The target is a bacterial YncE family protein, possibly just one domain of it. The site spans several strands, neighbouring loops and a short helix, and the binder is a nanobody.

Target sequence: MYAQSLFKIDIDAGTSELVMNTTLRPRHLNVTEDGKTLYMTVSSANTIYKIDTETDEIVDEVSPGLEPRSVTLSPDETALYVVNYNEATVSKIRTSDMTVIQKVNVDADPIGIDYDPVTNTVWVACYNGAIYVFDDQSTPL

Starting nanobody: QVQLQESGGGLVQPGGSLRLSCAASGSISSFNILGWYRQPPGKQREWVATIDIGGSTQYADSVKGRFAISRDNAKNTVYLQMNDLKPEDTAVYYCNAHSRSSNSWGQGTQVTVSS

Predicted complex (target, then binder):
Amino acid sequence: MYAQSLFKIDIDAGTSELVMNTTLRPRHLNVTEDGKTLYMTVSSANTIYKIDTETDEIVDEVSPGLEPRSVTLSPDETALYVVNYNEATVSKIRTSDMTVIQKVNVDADPIGIDYDPVTNTVWVACYNGAIYVFDDQSTPL
Amino acid sequence: QVQLQESGGGLVQPGGSLRLSCAASGSISSFNILGWYRQPPGKQREWVATIDIGGSTQYADSVKGRFAISRDNAKNTVYLQMNDLKPEDTAVYYCNAHSRSSNSWGQGTQVTVSS
């Protein structure tokens, strides 16, 4: 059985603190600019958790698709974009209520995602060597 | 734990309609996402449609406007209404239900669209 946990590290003190035991495979983290909200993908739970970093509590969640991995925030932090590895899709999630507002098919095995704030595009890398680019403003709700 | 069984597949002519059903062995009201996927001949499984616990739906571009997903929590059943069927819709269709703690697949039902 693998230990599957979220830790908080105090770099100055050189210490760590167990925040929670996920019991499932956490994959990626994304934190808001103000540091108050953390988004964590847990692949084997098919879930993104929204975590309040001051209380270390899960305050919301969403099921974006099968086996979520890499996640990125829009520059204004109103949306998350996540790759769903086991179904070859990308989900767009509204962060205010953690609702999937768009989902698209991509090529097999999407593994990487990032937001380019200069062009307002979302970039997705797949294991087959394909790169998908989505115009965030052209995607209807 | 929850078992899913698809039905309603078959042979249909282009332009025709089919309604797929997915019966669950237990309650579907607690699953966060219910969905339909398909595997065309010689291709990998692809996402078709999902419906969340709140009733919000999403569709693959290739089926948007032609297919409709729905759920009946009282009957523990998920549906896929397929209209204006095309030969490229030929596939084994799979039902999926998942939450943070579970992920269940049906065994699939064959849909064949040919003249």

Every structure and binding outcome here comes from computation, with no experimental measurement. Numbering runs sequentially along each chain, without an antibody scheme, and residues belong to the binder unless marked as the target's.

Initially, framework residues Y37 and W105 rest against target L66, and W47 lies on target T89 and K103 to N105. From the CDR loops, I33 meets target S63, Q58 hydrogen-bonds to a target strand, H98 touches target N46 and L66, and R100 pairs with target E61.

## Candidate 1

Q: What does N32K+D52W+G54D do to the starting design?

A: Predicted affinity rises, making this the current lead. In CDR1, N32 only grazes target E61, whereas the positive K32 forms a salt bridge with it. In CDR2, D52 has no steady partner, but the larger W52 hydrogen-bonds to the backbone of target S63 and covers the hydrophobic target V100. Either gain may contribute, while position 54 still makes no lasting contact.

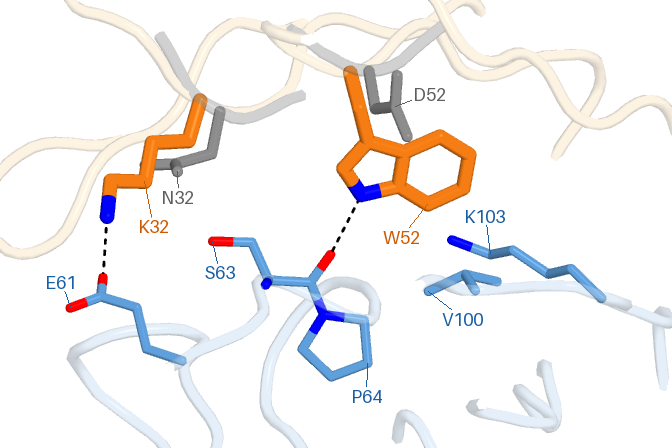
D52W and N32K near target E61, S63 and V100, with old side chains gray, new ones orange and target residues blue. The close-ups each come from a single predicted structure, whose polar contacts are dashed; the text follows the consensus of the predictions, so the two can differ.

## Candidate 2

Q: How does the current lead respond to I33S+H98R?

A: Predicted affinity falls sharply, and no reliable pose emerges. Serine removes hydrophobic bulk beside target S63, and arginine puts a long, charged chain where the H98 ring in CDR3 meets target N46 and L66. Either could spoil the fit.

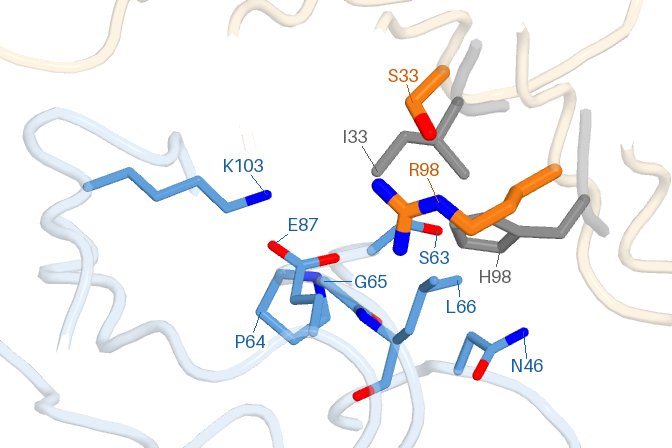
H98R and I33S beside target N46, S63 and L66.

## Candidate 3

Q: What follows from Y59W+S99D?

A: There is a large fall in predicted affinity, and the nanobody docks differently. Y59 in CDR2 brushes target K103, and S99 in CDR3 brushes target A45 and N46. Afterwards, W59 grazes target V100 and D99 grazes target A88. Such faint contacts do not explain the shift.

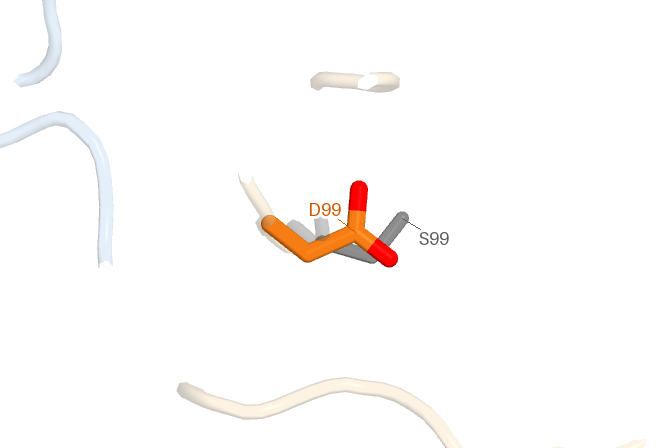
S99D, with the old binder laid onto the new pose and no target residue close enough to draw.

## Candidate 4

Q: How does I33Q+W52Y fare?

A: Predicted affinity drops steeply, leaving the binding mode uncertain. Glutamine makes the contact with target S63 polar, and tyrosine places its hydrogen-bond donor differently from tryptophan. Both interactions with that residue may suffer.

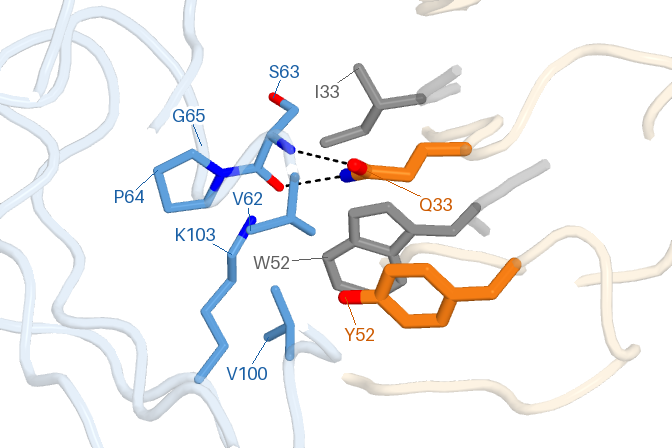
I33Q and W52Y near target S63, G65 and V100.

## Candidate 5

Q: What is the effect of K32R+I33L+N96I?

A: Predicted affinity falls a long way, and the complex cannot be modelled confidently. Arginine retains the charge that pairs with target E61, and leucine stays hydrophobic beside target S63, but both change shape. Isoleucine replaces a polar CDR3 residue that skims target L66. The cause remains unclear.

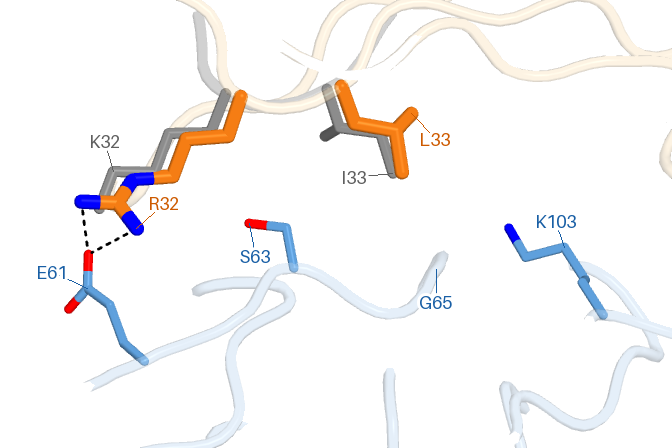
K32R and I33L beside target E61, S63 and G65.

## Candidate 6

Q: Where does I33N+N103D take the design?

A: Predicted affinity falls heavily. N33 trades packing against target S63 for a hydrogen bond to its backbone. In CDR3, D103 hydrogen-bonds to target N46, which N103 hardly reaches. Polar groups must shed water to pair up, and these new bonds may not repay that cost.

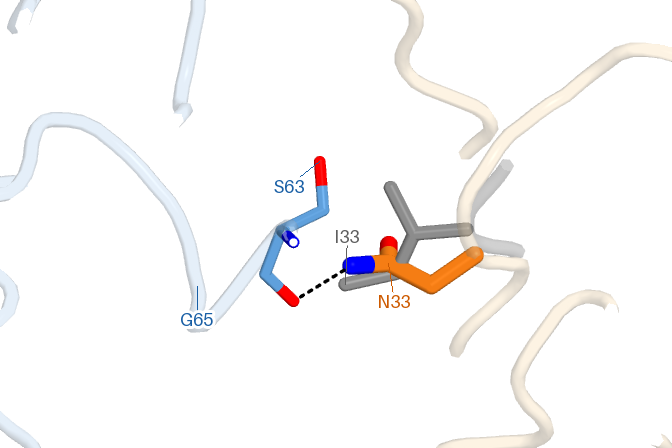
I33N next to target S63 and G65.

## Candidate 7

Q: What happens with W52Y+Q58E+H98R?

A: The result is a steep fall in predicted affinity, with no dependable pose. Three established contacts change together: W52 with target S63 and V100, Q58 with the backbone of target I101 and K103, and H98 with target N46 and L66. Glutamate lacks glutamine's hydrogen-bond donor, but its share of the loss is unknown.

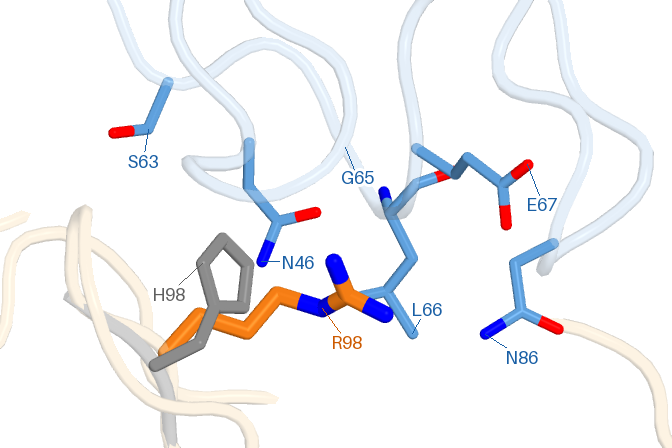
H98R laid onto the earlier pose, near target N46, L66 and N86.

## Candidate 8

Q: How does W52Y+R100Y compare with the current lead?

A: Predicted affinity falls. Y52 still rests on target V100 but lacks the bond to target S63. In CDR3, R100 lies against target Y49 and forms a salt bridge with target E61, whereas the neutral Y100 only skims the surface. Y37 also leaves target L66. These losses seem to outweigh a new bond from Q58 to the backbone of target V100.

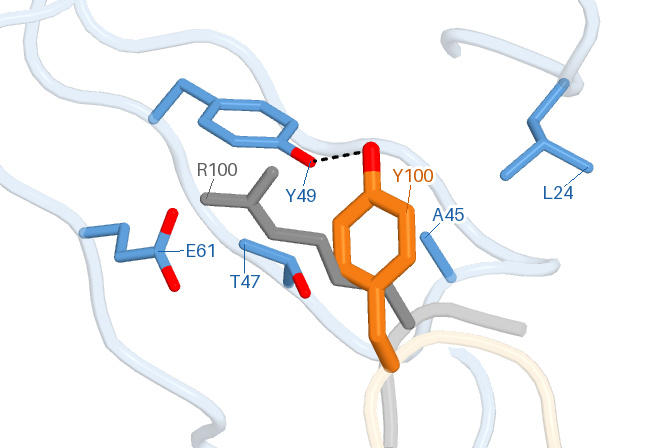
R100Y among target T47, Y49 and E61.

## Candidate 9

Q: What comes of W52Y+H98Q?

A: Predicted affinity declines, and the pose changes. Position 52 leaves target S63 and V100 to lie against target L66 and E87, hydrogen-bonding to target E87 and K103. Position 98 exchanges packing against target N46 and L66 for bonds to target N105 and the backbone of target E87. The new arrangement apparently does not make up for the old.

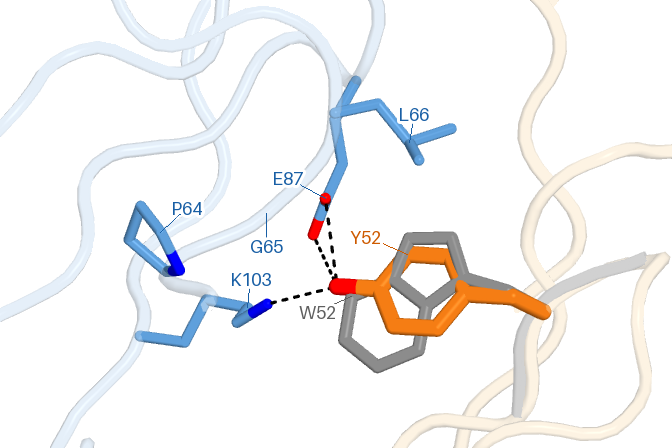
W52Y near target L66, E87 and K103, with the old binder laid onto the new pose.

## Candidate 10

Q: What does I33M+Q58L bring?

A: Predicted affinity rises, and this becomes the current lead. The flexible M33 keeps the contact with target S63 and extends to target G65. L58 gives up glutamine's bonds to the target backbone and settles against target V100, I101 and Q102. Leucine plausibly suits this partly hydrophobic strand, though either mutation could drive the gain.

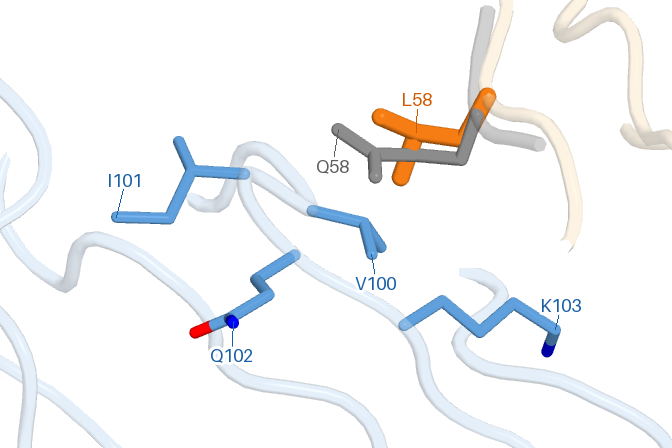
Q58L along target V100, I101, Q102 and K103.

## Candidate 11

Q: How does L58Y+S99D turn out?

A: Predicted affinity drops sharply, and the nanobody has no convincing placement. Tyrosine may be too bulky where L58 meets target V100 to Q102. Alternatively, a negative charge may be unwelcome where S99 grazes target A45.

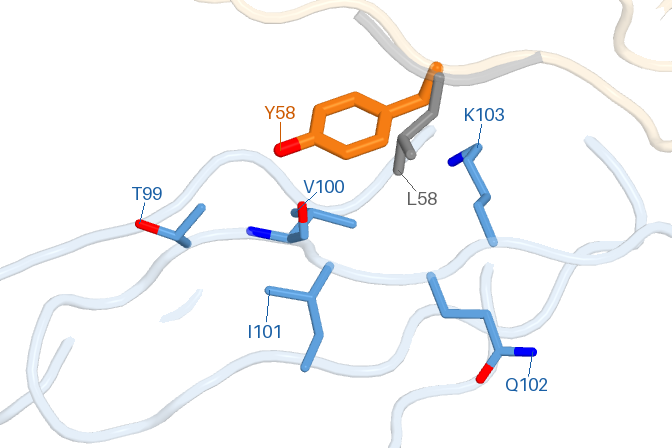
L58Y laid onto the earlier pose, beside target V100, I101 and Q102.

## Candidate 12

Q: What results from M33A+S99Y?

A: Predicted affinity rises, so both mutations join the current lead. The small A33 loses methionine's packing and only brushes target S63, while position 99 swaps a faint touch on target A45 for faint ones on target E61 and S63. K32 loses its salt bridge, and Y37 and N96 ease away from target L66. However, the backbone of R100 gains hydrogen bonds to target N46 and the backbone of target A45, suggesting that CDR3 sits more snugly.

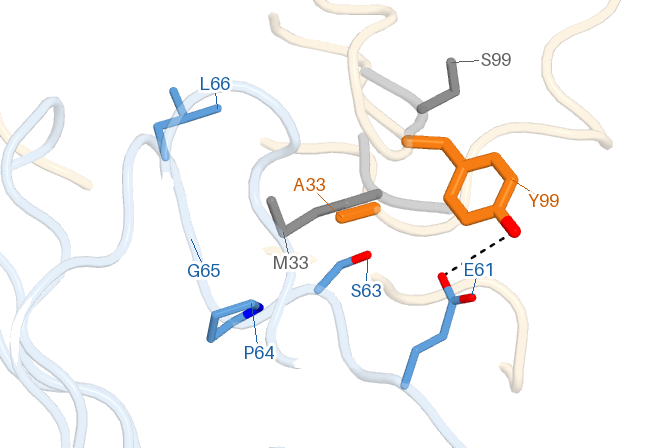
M33A and S99Y near target E61, S63 and G65.

## Candidate 13

Q: What does L58R+Y59K+S101G do?

A: Predicted affinity falls far, with no trustworthy pose. Arginine replaces the leucine against target V100 to Q102, and lysine adds a like charge near target K103. Glycine may loosen CDR3 where S101 skims target L24, S44 and A45. Any of these could contribute.

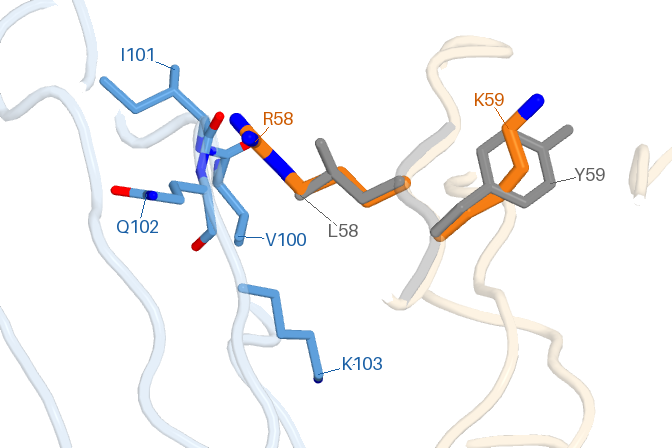
L58R and Y59K laid onto the earlier pose, near target V100 to K103.

## Candidate 14

Q: How does the design take K32I+N96I+S101T?

A: A large fall in predicted affinity follows, and the pose is unresolved. K32, N96 and S101 only lightly touch the target, around its S63, L66 and A45 respectively, so their contacts explain little. All three replacements branch near the backbone and might alter loop shape.

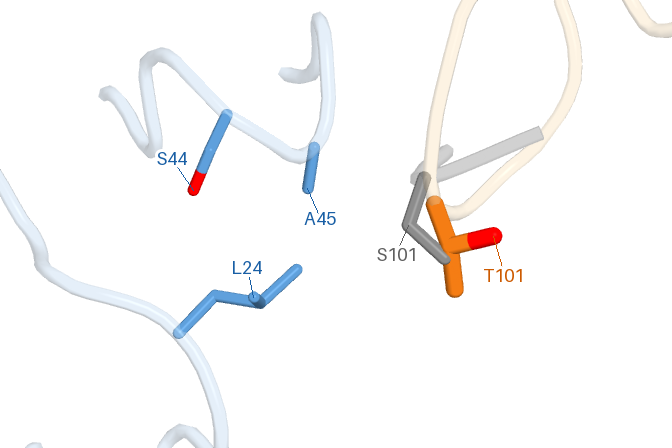
S101T laid onto the earlier pose, beside target L24, S44 and A45.

## Candidate 15

Q: What is the outcome of W52Y+L58S+R100I?

A: Predicted affinity falls steeply. Y52 keeps target V100 but loses the bond to target S63, and the short S58 gives up most of leucine's packing. I100 retains the backbone bond to target N46 but loses the links to target A45 and E61. K32 regains target E61 and Y37 regains target L66, evidently without compensating.

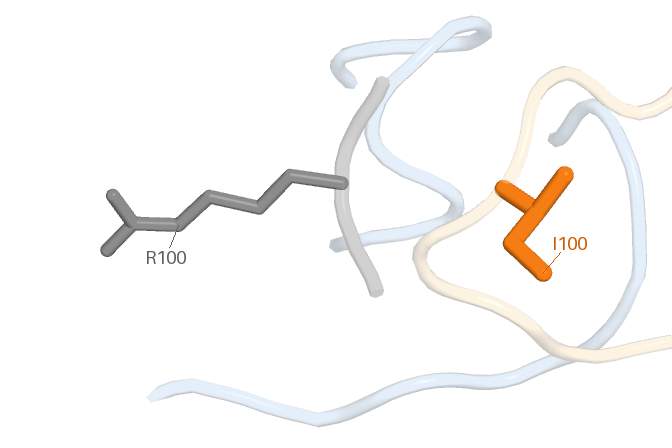
R100I, with the old binder laid onto the new pose and no target residue near enough to show.

## Candidate 16

Q: How does W52Y+L58Q+H98K perform?

A: Predicted affinity is much lower. Y52 again holds target V100 without bonding to target S63. Q58 bonds to the backbone of target I101 but lacks leucine's contact with target V100. K98 keeps histidine's partners, target N46 and L66, and Y37 returns to target L66, yet R100 loses its backbone bond to target N46. The separate losses may add up.

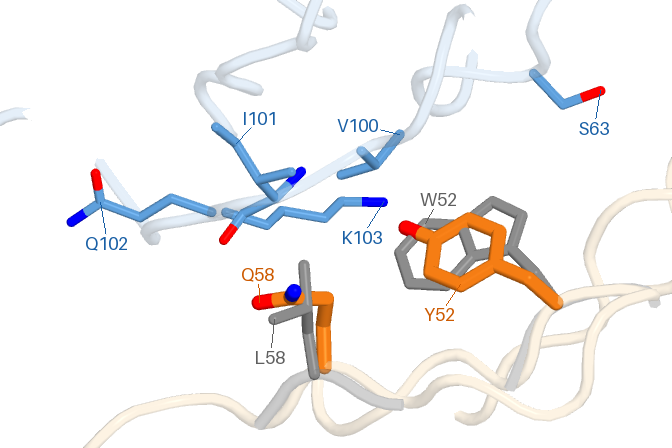
L58Q and W52Y near target S63, V100 and I101.

## Candidate 17

Q: What happens with K32E+S101M+N103L?

A: Predicted affinity falls sharply, and no clear binding mode appears. K32 only grazes target S63, but reversing its charge could repel the nearby target E61. Methionine and leucine replace polar residues that skim target A45 and N46 respectively, and may fit poorly there.

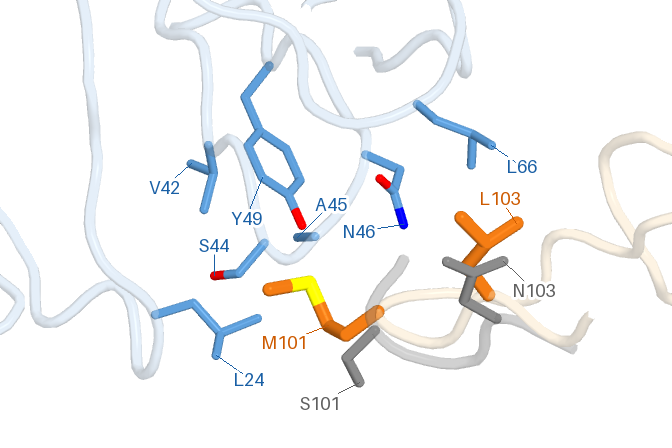
S101M and N103L laid onto the earlier pose, near target L24, A45, N46 and L66.

## What the predictions favor

Candidate 12 is the best design, with a confidently modelled interface and predicted affinity far above the start. It carries N32K+I33A+D52W+G54D+Q58L+S99Y.

Final sequence: QVQLQESGGGLVQPGGSLRLSCAASGSISSFKALGWYRQPPGKQREWVATIWIDGSTLYADSVKGRFAISRDNAKNTVYLQMNDLKPEDTAVYYCNAHYRSSNSWGQGTQVTVSS

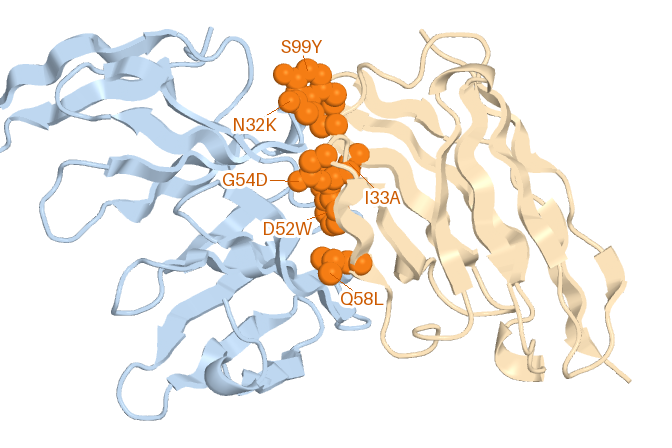
The final complex, with the target pale blue, the binder pale orange and side chains that differ from the start as orange spheres.

The framework, never mutated here, carries much of the modelled interface. Its aromatic Y37, W47 and W105 cover target E87, K103 and L66 respectively, while R45 bonds to the backbone of target N86.

In the loops, the predictions favor tryptophan at 52, reaching both target S63 and V100, and a medium-sized hydrophobic leucine at 58 along the strand. They also favor histidine at 98 against target N46 and L66, and arginine at 100, with its charge on target E61 and its backbone bonded to target A45 and N46. Nonpolar methionine and alanine both appear at 33 in improved designs, and the salt bridge from K32 seems dispensable.

The predictions discourage tyrosine at 52, polar residues at 33, isoleucine at 96, aspartate at 99, and replacing H98, R100 or S101. Each was tried only alongside other mutations, so these warnings describe recurring patterns rather than isolated causes.